# Mutants of a nanobody designed against dephospho-CoA kinase

The target is dephospho-CoA kinase (COAE) from Fungi incertae sedis.

Target sequence: MPTTCHRPRDELIECVLKSDCVRIQKHTVKECLQDPELIKTLPENCQAIRFSFLECKRSLLDMRRRFRGPKAS

Starting nanobody sequence, numbered sequentially along the chain: EVQLVESGGGVVQPGGSLRLSCAASGFTFRKYEMSWVRQAPGKGPEWVSYIVVGGDATFYADSVKGRFTISRDNSKNTLYLQMNSLRPEDTALYYCARDKGPLSDPDNDYSSQGTLVTVSS

The predicted pose of the binder on its target:
Amino acid sequence: MPTTCHRPRDELIECVLKSDCVRIQKHTVKECLQDPELIKTLPENCQAIRFSFLECKRSLLDMRRRFRGPKAS
Amino acid sequence: EVQLVESGGGVVQPGGSLRLSCAASGFTFRKYEMSWVRQAPGKGPEWVSYIVVGGDATFYADSVKGRFTISRDNSKNTLYLQMNSLRPEDTALYYCARDKGPLSDPDNDYSSQGTLVTVSS
């Protein structure tokens, strides 16, 4: 069971840095991953790495890590 | 101010269905990954479902897979959880949560107050 997702995250960052979203459109890596329209522009190999990272995040959730409880409004 | 306001909880019989809604305001909803979390009486919080920024991937806890469906409508700033085939063990306080960001391990940085779902005969 993974304890962090740093390795697939770093692979994703490296892939996105080489993408047109960063090199041509001059967005940051984070911007390219926080905008649904920019995500769609990423090349297929970056999408594969992105889904691998997301699956790692799912694995961390399955380890029943404690979440913050509800906040009062 | 960030606000997450959920609705749709209530009492249902086993086998029933409910749809939870979570209305978001005070932040750019479409930029955030979102989750549903539940807390049963006497237990700690349990992750239920997770939806990514693009809406193109969804994840579920094994205990709800095949019965629950998470979705989002970015034009309405609203997160949904469709719960079908409800069981007594699904009884819990359900709340929606905003995740810290797309490049971090999963962790919520804000969560709603919660809506109670009770499944009993």

All structures and outcomes here are computational predictions, and none has been tested experimentally.

## Valine 53 to glycine and leucine 103 to phenylalanine

Mutating the binder's valine 53 to glycine and leucine 103 to phenylalanine is predicted to impair binding. Gly53 gives up valine's packing against target Gln34, Pro36 and Ile39. Phe103 keeps leucine's contacts with target Arg9, Ile13 and Leu33, adding Val29, Lys30 and a backbone hydrogen bond to Arg9. Neither mutation can be blamed individually, and the starting sequence remains the working design.

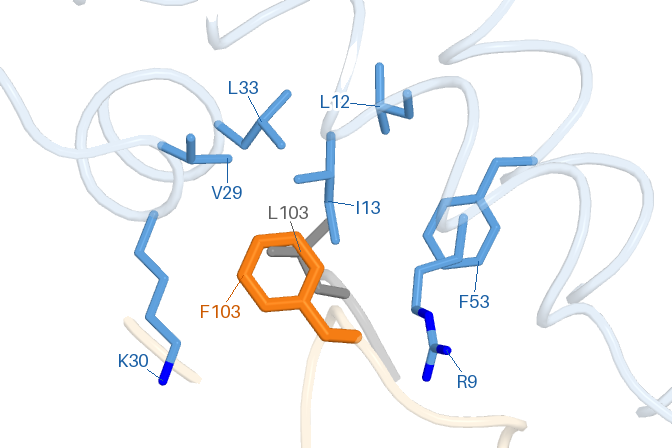
Leucine 103 to phenylalanine, with the old side chain gray, the new one orange and target residues, including Arg9, Ile13 and Leu33, blue. The close-ups each come from a single predicted structure, whose polar contacts are dashed; a bond that most other predictions lack is treated as absent in the text.

## Proline 102 to isoleucine and aspartate 107 to glycine

Together, proline 102 to isoleucine and aspartate 107 to glycine are predicted to be neutral. Ile102 keeps target Leu33, trades Gln34 for Phe53 and Leu54, and gains a backbone hydrogen bond to Lys57. Position 107 contributes little contact either way. The salt bridge from binder Glu33 to target Lys57 disappears, so gains and losses may cancel. Neither mutation is kept.

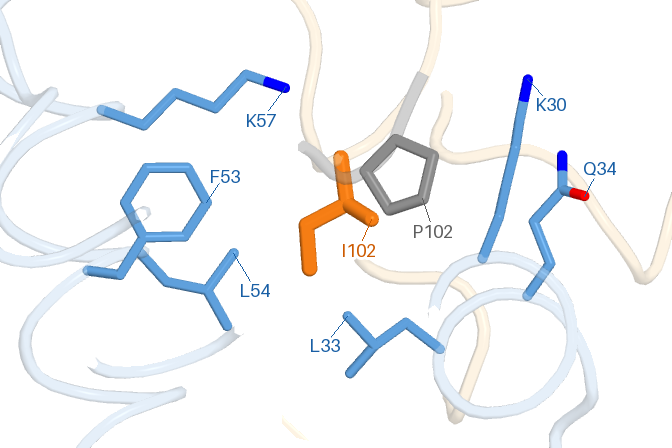
Proline 102 to isoleucine beside target Leu33, Phe53, Leu54 and Lys57.

## Aspartate 56 to phenylalanine

Aspartate 56 to phenylalanine is predicted to be strongly deleterious. Binder Asp56 forms a salt bridge with target Arg50 and rests against Phe51. An aromatic ring might seem a good partner for Phe51, but the mutant cannot be placed reliably on the target, leaving it unclear whether bulk, charge or something else is responsible.

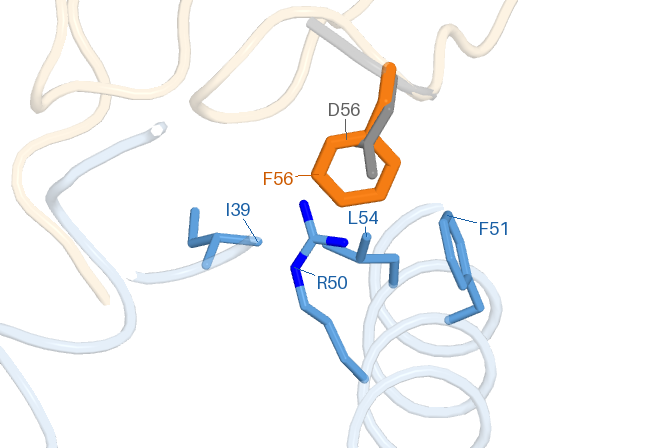
Aspartate 56 to phenylalanine, overlaid on the working design's pose, near target Arg50 and Phe51.

## Valine 53 to phenylalanine

The valine 53 to phenylalanine mutant comes out behind in the prediction. The new ring touches target Leu33 and Gln34 but loses valine's contacts with Pro36 and Ile39. A large aromatic group may simply fit this part of the surface poorly.

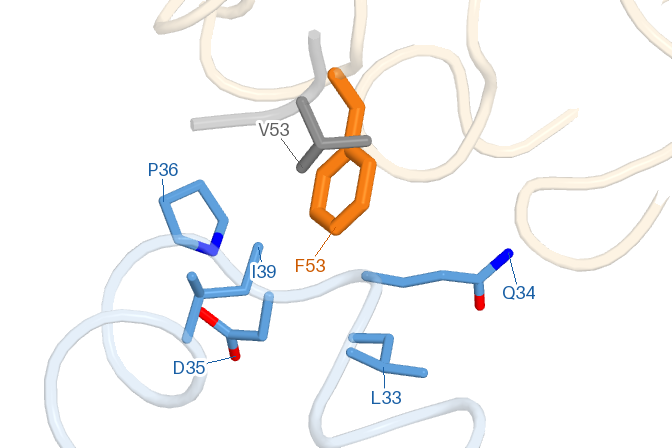
Valine 53 to phenylalanine with target Leu33, Gln34, Pro36 and Ile39.

## Lysine 100 to leucine and serine 104 to glycine

Combining lysine 100 to leucine with serine 104 to glycine is predicted to diminish binding sharply. Binder Lys100 has no persistent target contact, while Ser104 makes a backbone hydrogen bond to target Lys57. The mutant's binding geometry is uncertain. Either mutation could disturb the binder's long loop, glycine by adding flexibility and leucine by replacing a charge with a hydrophobic group.

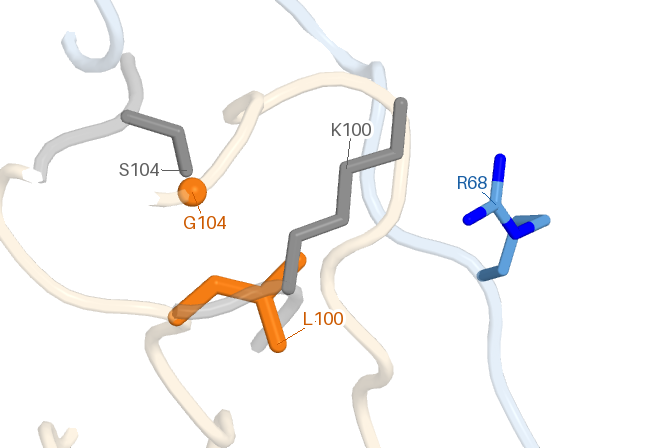
Lysine 100 to leucine and serine 104 to glycine, shown with target Arg68.

## Valine 52 to glutamine

Changing valine 52 to glutamine is predicted to be very harmful. Binder Val52 sits against target Leu54, pairing two hydrophobic side chains. No dependable arrangement emerges for the mutant, but a longer, polar side chain plausibly suits that contact badly.

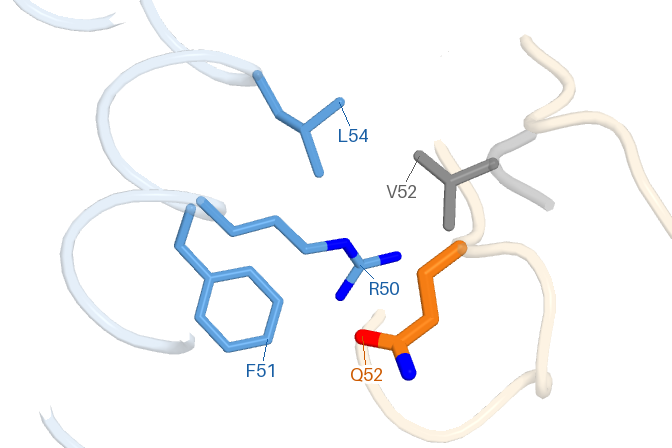
Valine 52 to glutamine near target Arg50, Phe51 and Leu54.

## Phenylalanine 59 to glutamate

Phenylalanine 59 to glutamate is predicted to impair binding. The binder's ring lies against target Leu54 and Arg58. Glutamate could in principle pair with the arginine, but the modelled complex is too uncertain to show this. Losing the broad nonpolar face probably costs more than the charge can return.

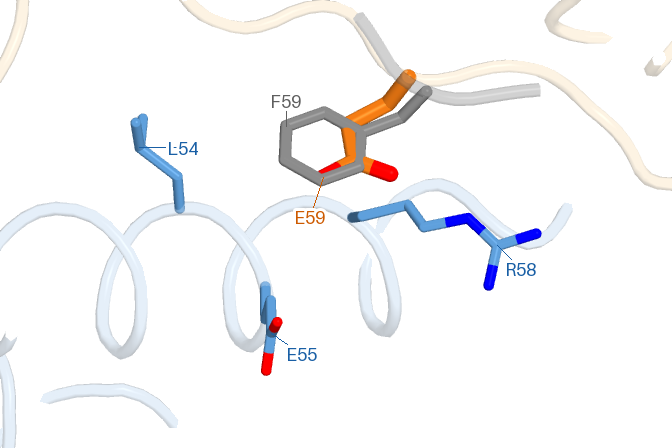
Phenylalanine 59 to glutamate beside target Leu54, Glu55 and Arg58.

## Alanine 57 to isoleucine and proline 102 to valine

Alanine 57 to isoleucine, paired with proline 102 to valine, is predicted to improve binding. Position 57 shifts its contact from target Phe51 to Leu54. Val102 preserves proline's packing against target Leu33 and Gln34 and adds a backbone hydrogen bond to Lys57. Better hydrophobic coverage and a less constrained backbone could both contribute, though their effects are not separated. Both mutations enter the working design.

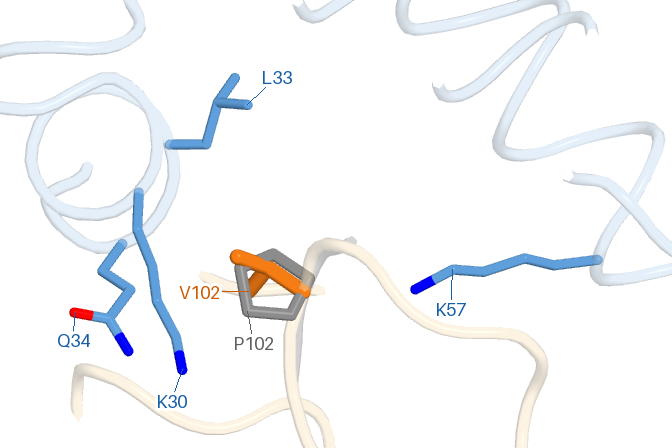
Proline 102 to valine with target Leu33, Gln34 and Lys57.

## Proline 106 to valine

With proline 106 to valine, the mutant falls far behind the new working design in the prediction. Pro106 nestles against target Lys57, Leu60 and Leu61. Valine retains Lys57 and a backbone hydrogen bond to target Arg64, but loses both leucines. A new salt bridge from binder Asp99 to target Lys57 does not compensate, suggesting that proline's ring matters for packing or loop shape.

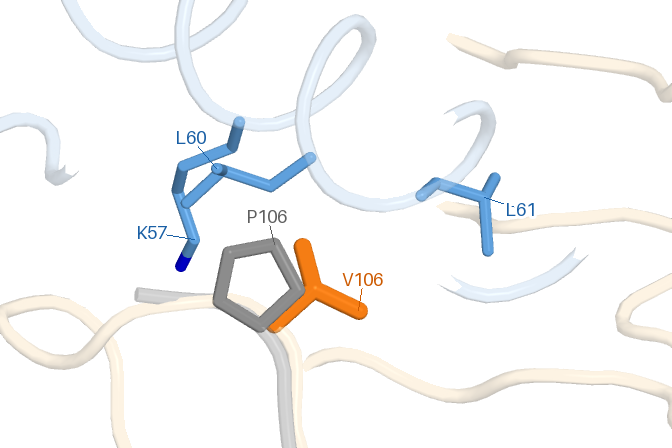
Proline 106 to valine beside target Lys57, Leu60 and Leu61.

## Arginine 30 to glutamate and proline 106 to tryptophan

The combination of arginine 30 to glutamate and proline 106 to tryptophan is predicted to be deleterious. Arg30 only grazes target Gln34, whereas Glu30 meets Pro36. Trp106 spreads across target Leu54, Lys57, Arg58 and Leu61 but loses Leu60 and the bond to Arg64. Neighboring binder Asp105 also loses its hydrogen bonds to target Thr4 and Cys5. The bulky ring may displace the loop, although Glu30 could share responsibility.

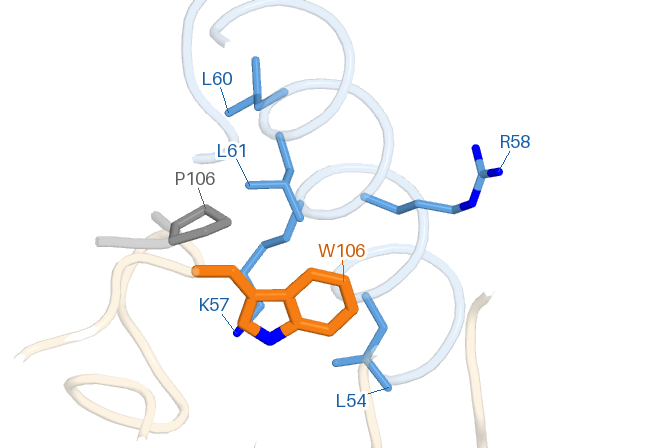
Proline 106 to tryptophan among target Leu54, Lys57, Arg58, Leu60 and Leu61.

## Phenylalanine 59 to arginine

Mutating phenylalanine 59 to arginine is predicted to impair binding severely. It removes the ring that covers target Leu54 and Arg58, and the mutant has no trustworthy placement. Repulsion from Arg58 could explain why arginine fares so poorly. With both charges disfavored, this position appears to need its nonpolar packing.

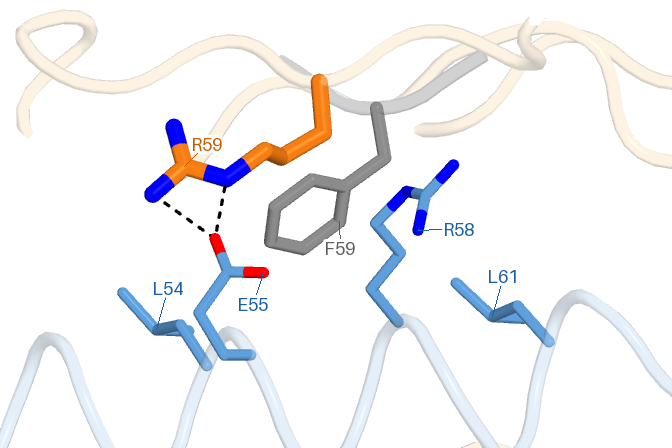
Phenylalanine 59 to arginine near target Leu54, Glu55, Arg58 and Leu61.

## Valine 102 to phenylalanine

Valine 102 to phenylalanine is predicted to diminish binding. Phe102 keeps target Leu33 and the backbone hydrogen bond to Lys57, and it exchanges Gln34 for target Leu12, Phe53 and Leu54. The contacts alone do not explain the result, since reaching more hydrophobic residues brings no advantage here.

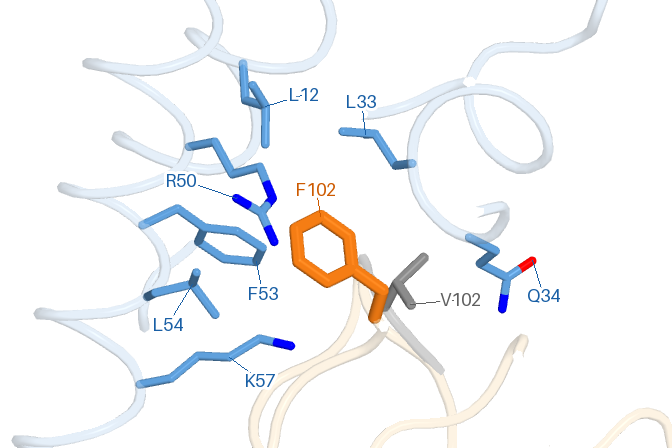
Valine 102 to phenylalanine among target Leu12, Leu33, Gln34, Phe53 and Leu54.

## Leucine 103 to glutamate

Changing leucine 103 to glutamate is predicted to be highly deleterious. In the working design, Leu103 fits against target Ile13, Lys30 and Leu33. Glutamate only brushes target Arg9 and Lys30, forming a salt bridge with neither. Despite the positive charges nearby, this patch seems to call for a hydrophobic side chain.

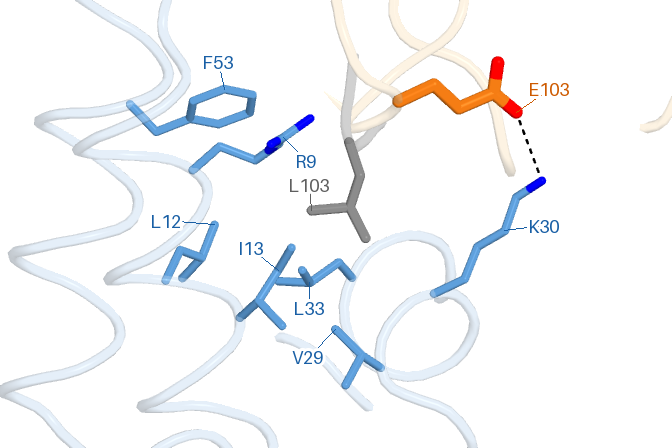
Leucine 103 to glutamate with target Arg9, Ile13, Lys30 and Leu33.

## Leucine 103 to proline

The leucine 103 to proline mutant comes out far behind in the prediction. Proline contacts target Arg9 and Ile13 but not Lys30 or Leu33, and binder Asp105 loses its hydrogen bond to target Thr4. Nonpolar character alone appears insufficient, perhaps because proline lacks leucine's reach and restricts the backbone.

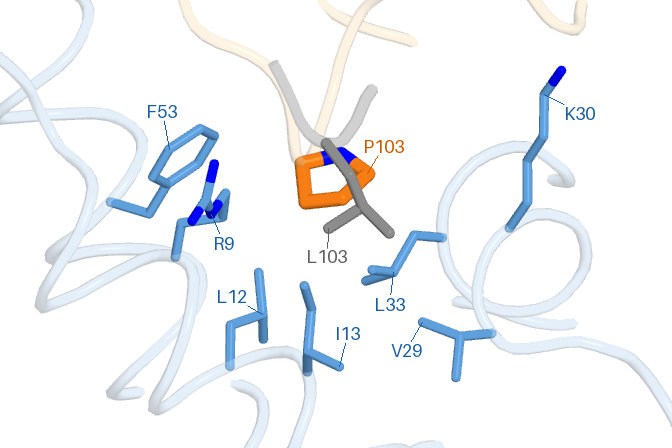
Leucine 103 to proline beside target Arg9, Ile13, Lys30 and Leu33.

## Aspartate 105 to leucine and aspartate 107 to methionine

Aspartate 105 to leucine and aspartate 107 to methionine are jointly predicted to be very harmful. Leu105 touches target Thr3, Thr4 and Leu60 but lacks aspartate's hydrogen bonds to Thr4 and the Cys5 backbone. Binder Asp107 forms a salt bridge with target Arg68 in the working design, whereas methionine merely skims Arg66. Backbone hydrogen bonds to target Arg64, Arg68 and Lys71 also vanish, suggesting a wider loosening of the polar network.

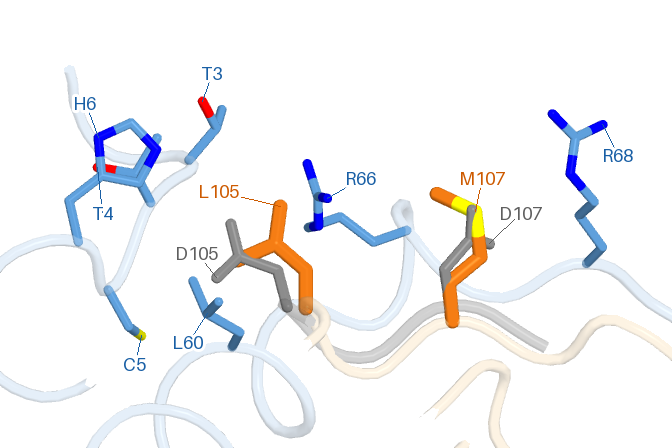
Aspartate 105 to leucine and aspartate 107 to methionine with target Thr4, Cys5, Leu60, Arg66 and Arg68.

## Lysine 31 to histidine

Lysine 31 to histidine is predicted to boost binding. Both side chains lie against target Gln34, but histidine adds a hydrogen bond to it, possibly because its compact ring positions a polar group better than flexible lysine does. The gain comes although binder Val53 loses target Pro36 and binder Asp56 loses its salt bridge to target Arg50, so that bridge seems dispensable. His31 joins the working design.

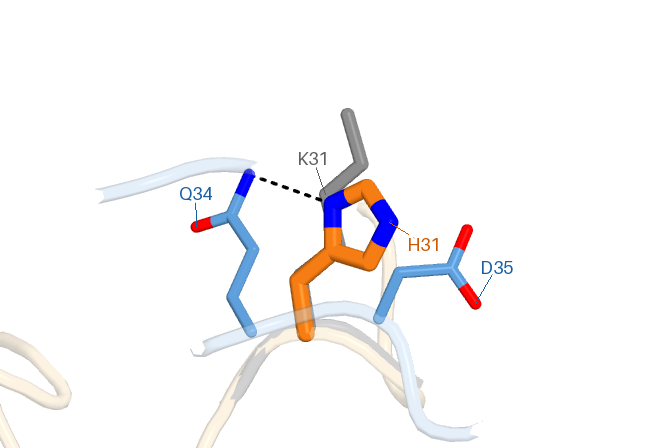
Lysine 31 to histidine near target Gln34 and Asp35.

## Valine 53 to asparagine

Mutating valine 53 to asparagine is predicted to be beneficial. Valine now touches only target Gln34, whereas asparagine hydrogen-bonds to the backbone of target Leu33 and Gln34. Binder Arg30 also settles against target Pro36. A small amide can satisfy exposed backbone groups at the end of a helix, which may be its advantage over valine, glycine and phenylalanine. Asn53 is carried forward.

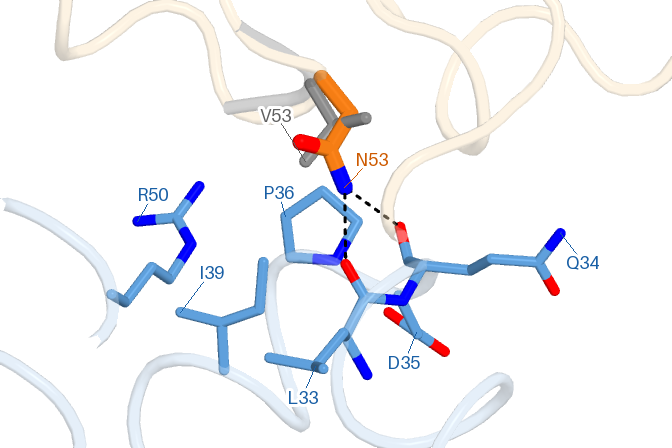
Valine 53 to asparagine with target Leu33, Gln34 and Pro36.

## Aspartate 105 to leucine

On its own, aspartate 105 to leucine is predicted to be harmful. Leucine rests against target Cys5 and Leu60 but forfeits the hydrogen bonds to Thr4 and the Cys5 backbone. Binder Val102 and Pro106 also lose backbone hydrogen bonds, while binder Tyr50 and Asp99 gain polar contacts with target Lys57. The aspartate probably anchors the loop to the target's N-terminal segment.

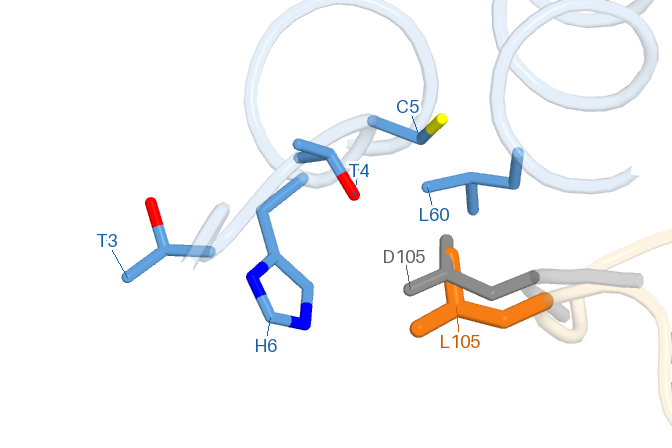
Aspartate 105 to leucine beside target Thr4, Cys5 and Leu60.

## Histidine 31 to phenylalanine

Histidine 31 to phenylalanine is predicted to be neutral. In the current working design, His31 touches target Gln34 without its earlier hydrogen bond. Phenylalanine keeps that contact and extends to target Asp35, so packing by a ring may matter more here than hydrogen bonding. The working design retains histidine.

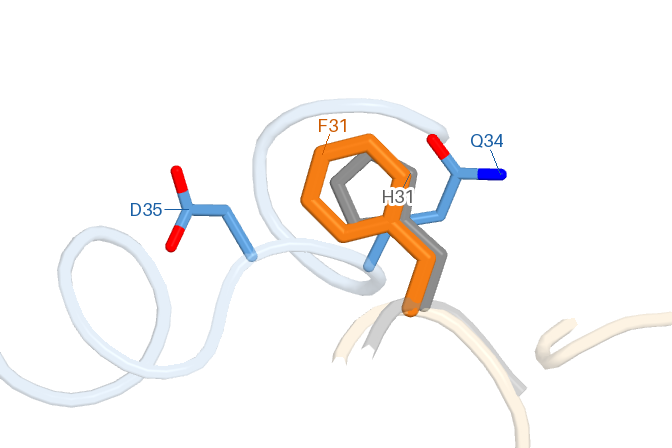
Histidine 31 to phenylalanine near target Gln34 and Asp35.

## Lysine 31 to histidine, valine 53 to asparagine, alanine 57 to isoleucine and proline 102 to valine

The best design overall carries these four mutations. It comes out far ahead of the starting nanobody in the prediction, and its interface is modelled with confidence.

Final sequence: EVQLVESGGGVVQPGGSLRLSCAASGFTFRHYEMSWVRQAPGKGPEWVSYIVNGGDITFYADSVKGRFTISRDNSKNTLYLQMNSLRPEDTALYYCARDKGVLSDPDNDYSSQGTLVTVSS

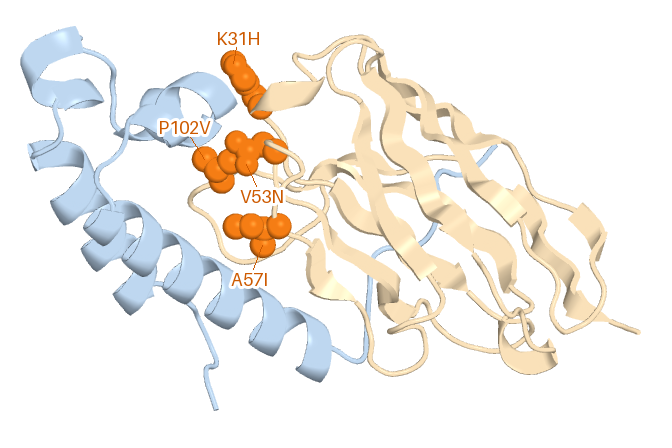
The final complex, with the target pale blue, the binder pale orange and side chains that differ from the start as orange spheres.

The predictions favor a binder that covers the target's helices with closely fitting nonpolar side chains. Binder Val52, Ile57 and Phe59 gather around target Leu54, binder Pro106 meets target Leu60 and Leu61, and binder Val102 and Leu103 share target Leu33. Framework residues Val37, Pro45 and Trp47 cover target Phe67, although no mutant tests them.

Polar groups are favored where the target offers backbone or charged partners. Binder Asn53 bonds to the backbone of target Leu33 and Gln34, and binder Asp105 to target Thr4 and Cys5. Binder Glu33, Asp62 and Asp107 pair with target Lys57, Arg58 and Arg68, respectively, though their individual contributions are untested. At binder position 31, either a histidine or a phenylalanine ring suits target Gln34.

On the binder, the predictions argue against charge at 59, glutamate or proline at 103, glutamine at 52, leucine at 105 and replacing Pro106. They also disfavor phenylalanine at 53, 56 and 102, which suggests that this target rewards matched size and chemistry over added bulk.